# Shaping a minibinder against CbiG

A glutamine projects from a helix of CbiG, a cobalamin (vitamin B12) biosynthesis protein from Acetobacter, offering hydrogen bonds amid prolines and other nonpolar side chains. An 85-residue minibinder is modelled against this surface. All structures and outcomes here come from computation, not measurement.

Target sequence: MEAMPVMITVAGLGWNHSATPEQAMRVLRIAMQTYSIQKISRLAVPDFKKAEWLAELAHAFQAELVAVPKPVLIQMQPLCLTHSDIVAEATRGASSIAEACALAVAGHGRVLYGARQVQGGVTCALAKGEGL

Starting binder sequence: NNMTKEEKFKLYKELLEESLKELDKGKAIKYLISGIGVTFEQAKKNGLDDLIEKHKKKLVKVLQKLKIPDASEIIKAIEESLAAQ

The two are predicted to dock like this:
């Protein structure tokens, strides 16, 4: 008898230059509350961006920090709920960073809980899947 | 959505080629393989099956070069997912 697949929840983040750690903490808590999520297994971020607060944020939620290559983020765009044609053109289709990061790391059975949430300069999306 | 079939062909081809090049470097292996699979599914939904066969062969060669222990299982999972479309 095969075991049922274990599903995990992945939080994906996007941010701009004005992002603060407090905004990142708040948006993640709001997203988790919105979808009644008790645990985030992984925090997914684009591999082409840096923020000094990422490691501490991942630690605070007891989540593994995962960096996602840009080609994978673009590959996830058809599955995303939020799109920007202007951003997609400028980034070769990466119009939704937070949603794409969450989907990329969620793995098999990947599904977004909903559209991205925003707090100041930080966006967050949650996805579920079997993990990779 | 707003893209023509020709525009989708060009996009998916570029994505597959870039993803295979990144995979050949041996970084982020599991995420790149998963993303290639998603692009194959999108190509099939849009009638671009020739992209899949060509790049699936390239994927097999890269996985063999990297000596990925689950390579045959990975390819089978991709083929099963595509067949279900």
């Amino acid at each position: 008898m095969e075991a049922m697949p274990v599903m995990i929840t992945v939080a994906g983040l996007g941010w701009n230059h004005s992002a603060t750690p407090e905004q990142a903490m708040r948006v993640l808590r709001i997203a988790m509350q919105t979808y009644s999520i008790q645990k985030i297994s992984r925090l997914a971020v684009p591999d082409f961006k840096k923020a000094e607060w990422l490691a501490e944020l991942a630690h605070a939620f007891q989540a593994e920090l995962v960096a996602v290559p840009k080609p994978v983020l673009i590959q996830m765009q058809p599955l995303c709920l939020t799109h920007s044609d202007i951003v997609a053109e400028a980034t070769r289709g990466a119009s939704s960073i937070a949603e794409a990061c969450a989907l990329a790391v969620a793995g098999h059975g990947r599904v977004l809980y909903g559209a991205r949430q925003v707090q100041g300069g930080v966006t967050c999306a949650l996805a579920k899947g079997e993990g990779l | 959505n707003n893209m023509t079939k020709e525009e989708k062909f060009k996009l998916y081809k570029e994505l597959l080629e870039e993803s295979l090049k990144e995979l050949d470097k041996g970084k982020a292996i599991k995420y790149l393989i998963s993303g290639i699979g998603v692009t194959f599914e999108q190509a099939k939904k849009n009638g671009l099956d020739d992209l899949i066969e060509k790049h699936k062969k390239k994927l097999v060669k890269v996985l063999q070069k990297l000596k990925i222990p689950d390579a045959s299982e990975i390819i089978k999972a991709i083929e099963e997912s595509l067949a279900a479309q």

The glutamine is target Q75. At the start it hydrogen-bonds to S19 in binder helix 1, and to T39 and the backbone of G35 in helix 2. Each candidate carries one swap in the binder and is compared with the reference, the best design so far.

## Around the target's glutamine

What does I36T do in helix 2? The candidate ranks lower. Binder I36 only grazes target Q75, yet the threonine version cannot be placed confidently on the target. So faint a contact hardly explains the loss; isoleucine may instead support the binder's own fold.

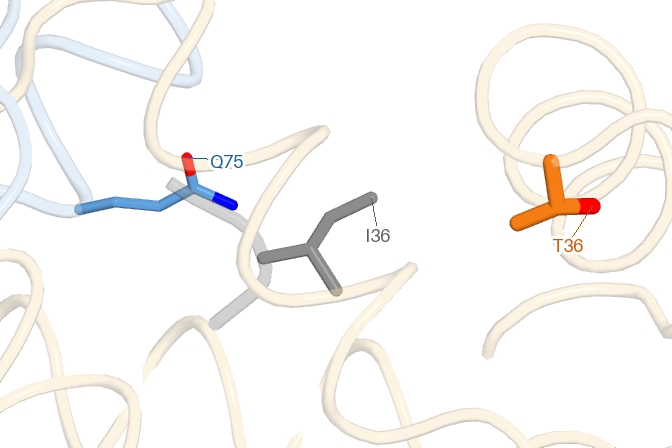
I36T overlaid on the reference pose near target Q75, with the old side chain gray, the new one orange and target residues blue. Only one of the repeated predictions is pictured each time, with dashes for its possible hydrogen bonds; the description keeps to bonds found in a majority of the models.

How does L32E, a turn earlier, fare? It is predicted to impair binding. Leucine rests against target P69 and V72, while glutamate yields no reliable pose. A charge is probably costly against these nonpolar side chains.

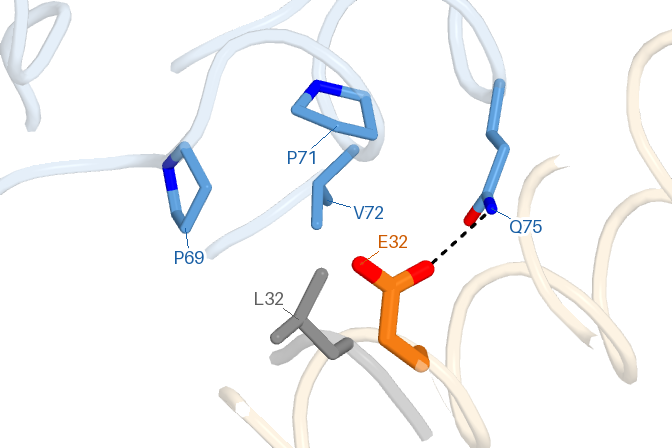
L32E beside target P69, P71, V72 and Q75.

What follows from L15Q in helix 1? The result is a predicted loss. Leucine lies against target I74 and Q75, and with glutamine the binder's placement becomes uncertain. An amide can form hydrogen bonds, but this spot seems to need hydrophobic surface.

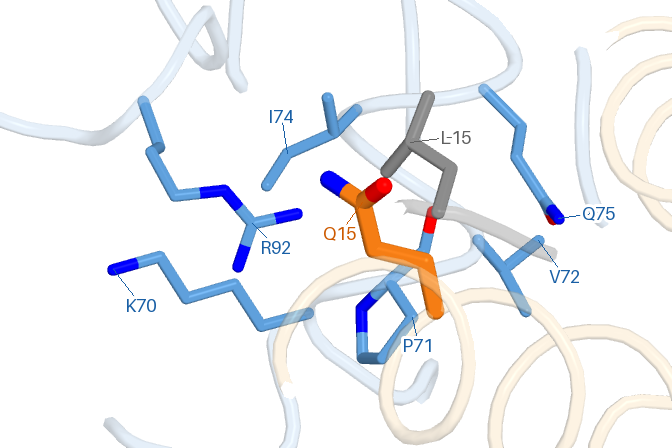
L15Q overlaid on the reference pose, near target residues including P71, I74 and Q75.

Does E18N, further along helix 1, matter? It ranks worse. Glutamate has no persistent target contact here, but its neutral replacement leaves the complex without a dependable model. The contacts do not explain why.

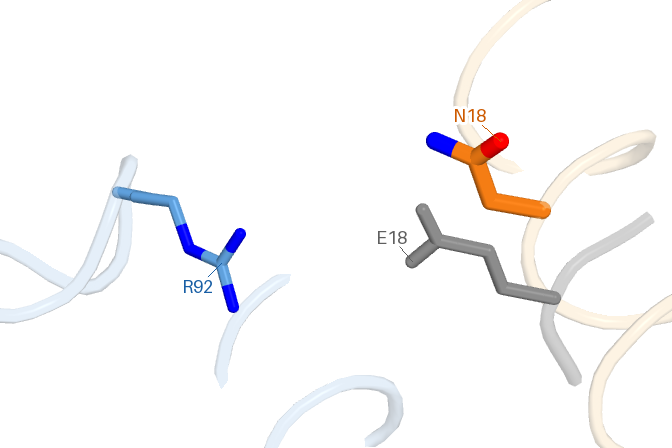
E18N with target R92.

Where does G35P in helix 2 rank? It ranks lower, so the starting design is still the reference. Glycine's backbone hydrogen-bonds to target Q75, whereas proline gives no convincing pose. Its ring adds bulk and removes the backbone NH, which could distort the helix or crowd the glutamine.

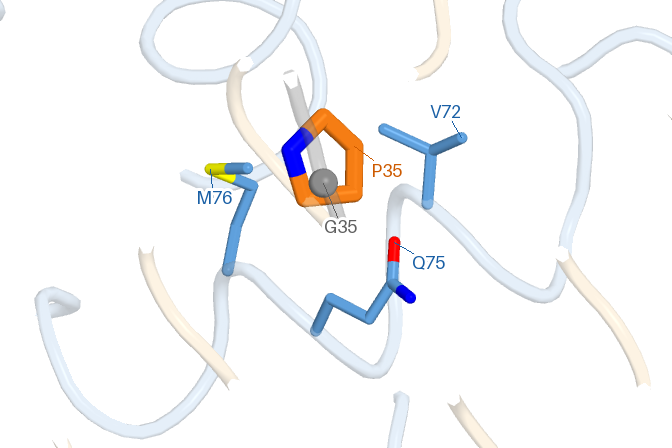
G35P overlaid on the reference pose beside target V72, Q75 and M76.

## Along the proline-rich surface

What is the effect of E22L in helix 1? It brings a large predicted gain and becomes the reference. Glutamate only brushes target P71, while leucine packs against it. Proline's ring is largely hydrocarbon, so covering it with a nonpolar side chain is the likely benefit.

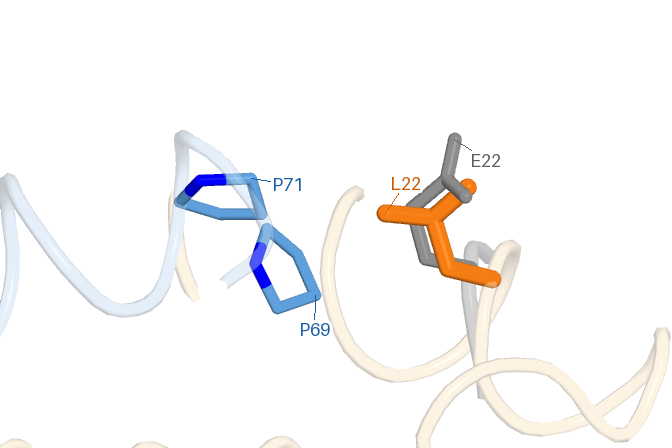
E22L beside target P69 and P71.

How does V38I in helix 2 compare? It ranks about level and is not kept. Valine nestles against target M76 and L79; isoleucine only skims target Q75, M76 and R110. Binder S19 and S34 lose their hydrogen bonds to target Q75 and R110 respectively, and binder L32 leaves target V72. Why these losses cost so little is unclear.

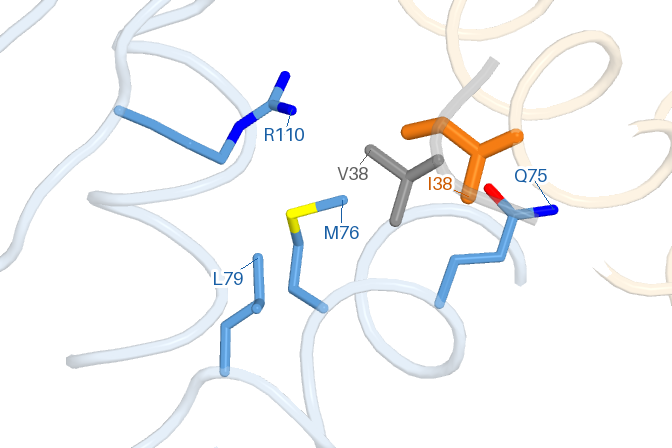
V38I among target Q75, M76, L79 and R110.

What happens with L15F in helix 1? The candidate ranks far worse. Leucine now touches target P71 as well as I74 and Q75, but phenylalanine gives no trustworthy pose. Taken with the glutamine swap, this suggests that the position needs leucine's shape as well as its hydrophobicity.

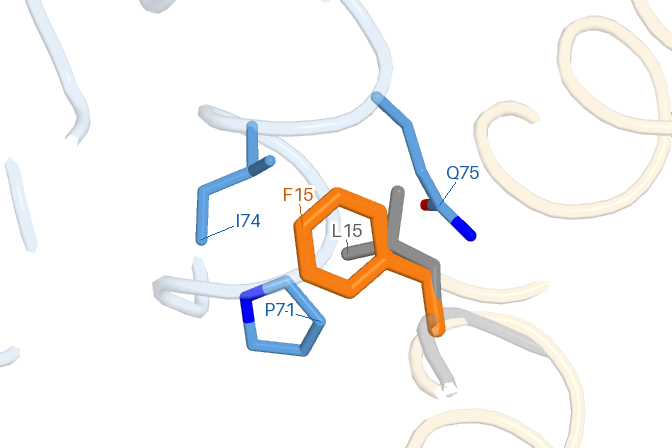
L15F overlaid on the reference pose against target P71, I74 and Q75.

And Q42P, further along helix 2? A large predicted loss results. Binder Q42 leans on target P78, and the proline candidate has no well-defined placement. Proline probably disrupts the helix that presents much of the binding face.

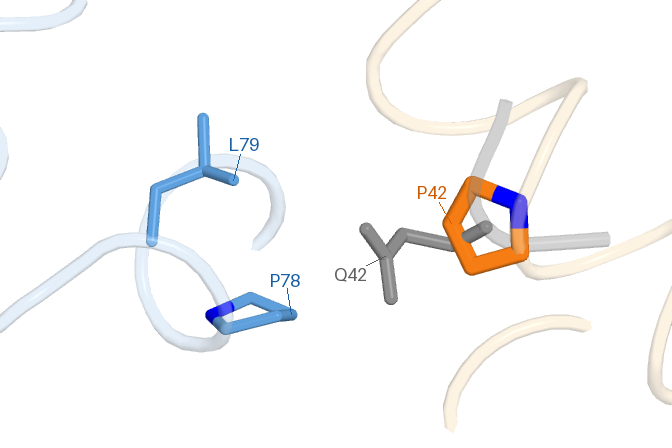
Q42P overlaid on the reference pose near target P78 and L79.

Does L22M in helix 1 change the ranking? It stays about the same, and leucine is retained. Methionine keeps the contact with target P71 and reaches P69, while binder S34 loses its packing against target L132. A flexible nonpolar chain appears to serve about as well as leucine.

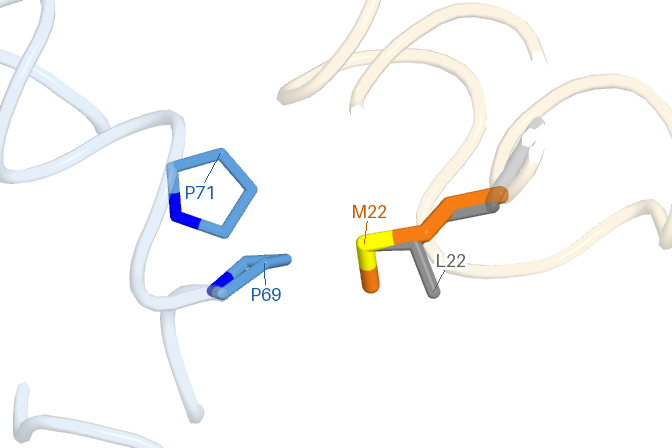
L22M next to target P69 and P71.

What comes of L32W in helix 2? It is predicted to impair binding severely. Leucine fits against target P69 and V72, whereas tryptophan leaves the pose unresolved. Since glutamate also ranks lower, the site seems to favor a nonpolar side chain of moderate size.

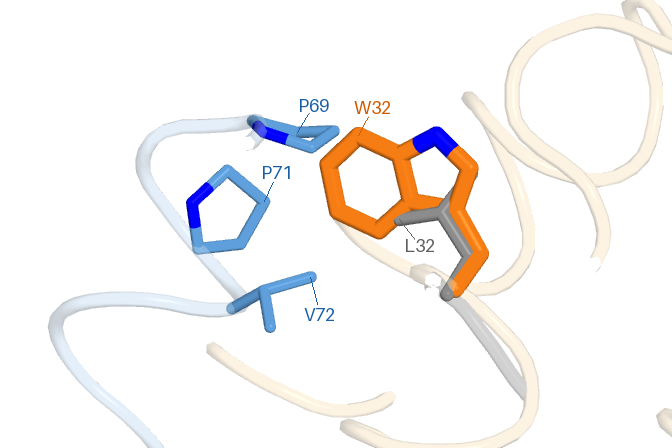
L32W overlaid on the reference pose by target P69, P71 and V72.

## The face of helix 2

How does S34G fare? It ranks far higher and joins E22L in the reference. Serine hydrogen-bonds to target R110 and touches L132; glycine only grazes R110. Meanwhile, binder Y31 trades its contact with target L132 for a hydrogen bond to target R42. Removing the side chain may let the helix settle more favorably, even at the cost of serine's hydrogen bond.

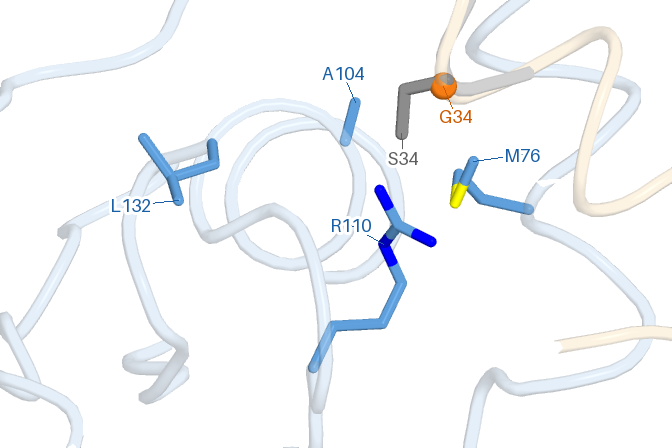
S34G among target M76, A104, R110 and L132.

What does Y31E do, a turn away? The predicted loss is large. Tyrosine bonds to target R42 and covers V66 and V105, while glutamate produces no credible pose. An acid could in principle pair with the arginine, but it is probably a poor match for the valines.

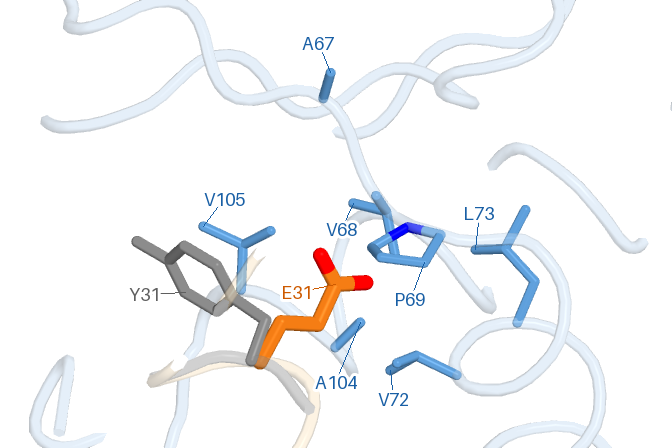
Y31E overlaid on the reference pose, near target residues including V68, V72 and V105.

Where does G34L land? It ranks far lower. In place of glycine's light touch on target R110, leucine presses against target M76 and L132. Binder Y31 returns to target L132 and loses its bond to target R42, and binder L32 parts from target V72. Binder K30 does escape the like charge of target R42. Still, with serine also below glycine, a side chain here seems to hinder the seating of the helix.

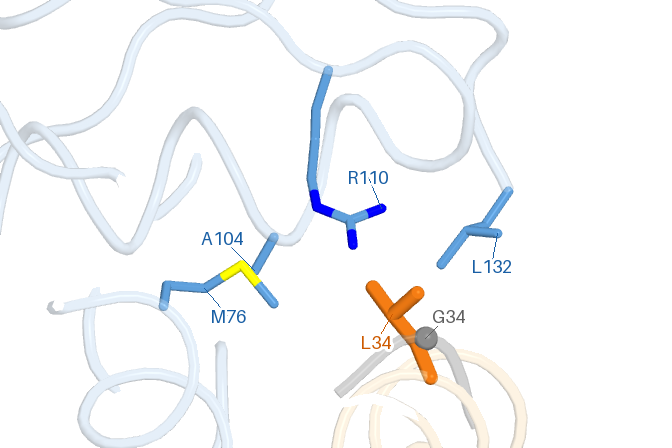
G34L with target M76, A104, R110 and L132.

What about T39A? This swap is predicted to impair binding greatly. Threonine hydrogen-bonds to target Q75, and the alanine candidate cannot be positioned with confidence. Alanine generally suits helices, so losing the hydroxyl is a likelier cause than damage to the fold.

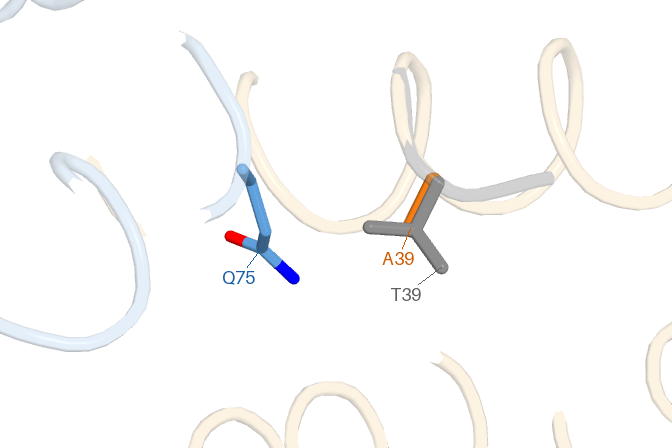
T39A overlaid on the reference pose at target Q75.

## Around target P71 and V72

How does E18D in helix 1 compare? The ranking is essentially unchanged, and glutamate stays. In this reference glutamate lies against target P71, as does the shorter aspartate. Charge may matter more than length, although the neutral asparagine was tried in an earlier design.

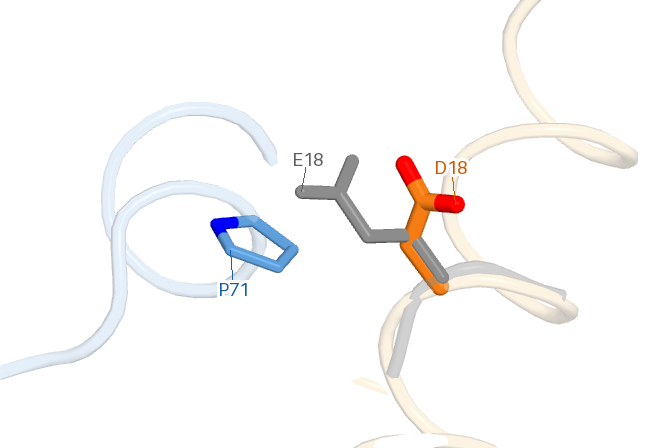
E18D beside target P71.

What follows from L22F, a turn along? It ranks far worse. Phenylalanine keeps the contact with target P71 and adds P69, but binder L15 loses its hold on P71. Methionine reaches the same prolines without that cost, which suggests that the rigid ring disturbs neighboring packing.

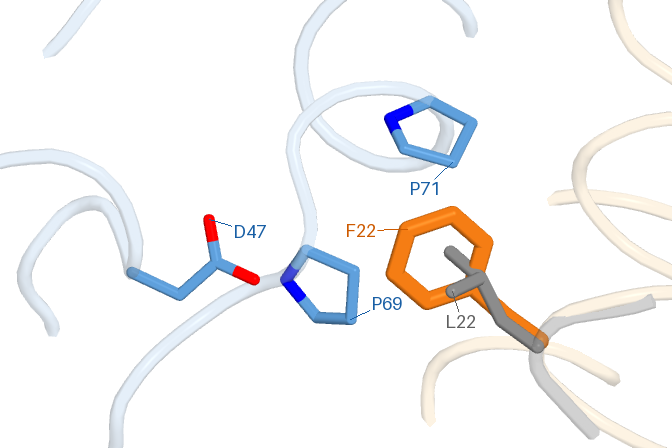
L22F near target D47, P69 and P71.

What is the effect of Y31I in helix 2? It is predicted to improve binding and is carried forward. Isoleucine gives up tyrosine's contacts with target R42, V66 and V105 and settles on target V72, which binder L32 releases. Binder K30 also no longer sits near target R42. Compact nonpolar packing and reduced charge repulsion may both contribute.

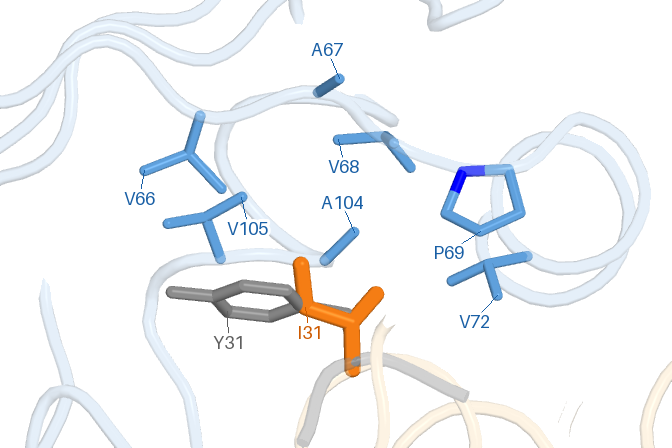
Y31I among target residues including V66, P69, V72 and V105.

## The whole interface

The best design carries E22L, Y31I and S34G. It ranks far higher than the start, and its interface is predicted with confidence.

Final binder sequence: NNMTKEEKFKLYKELLEESLKLLDKGKAIKILIGGIGVTFEQAKKNGLDDLIEKHKKKLVKVLQKLKIPDASEIIKAIEESLAAQ

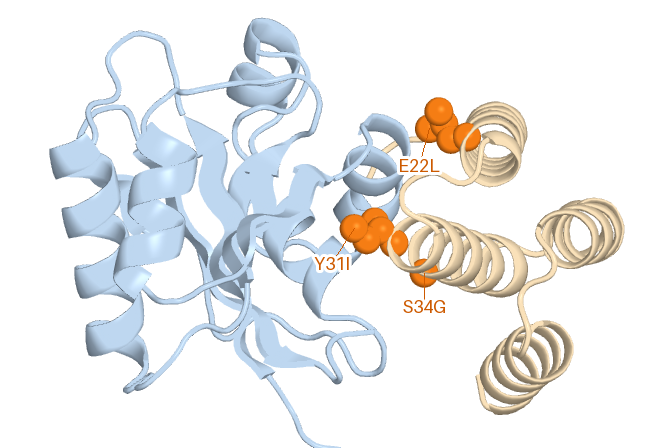
The final complex, with the target pale blue, the binder pale orange and side chains that differ from the start as orange spheres.

The predictions favor a binder that hydrogen-bonds to target Q75 through S19, T39 and the G35 backbone, then surrounds it with nonpolar packing. On helix 1, they favor leucine at 15 against target P71, I74 and Q75, with an acidic residue at 18 and leucine or methionine at 22, both against target P71.

On helix 2, they favor isoleucine at 31 against target V72, leucine at 32 against target P69, and glycine at 34. Valine at 38 covers target M76, L79 and R110, with isoleucine ranking similarly, and glutamine at 42 meets target P78.

The predictions disfavor aromatic bulk at binder positions 15, 22 and 32, glutamate at 22, 31 and 32, and the polar swaps tried at 15 and 36. They also argue against a side chain at 34, proline within helix 2, and removing the hydroxyl at 39.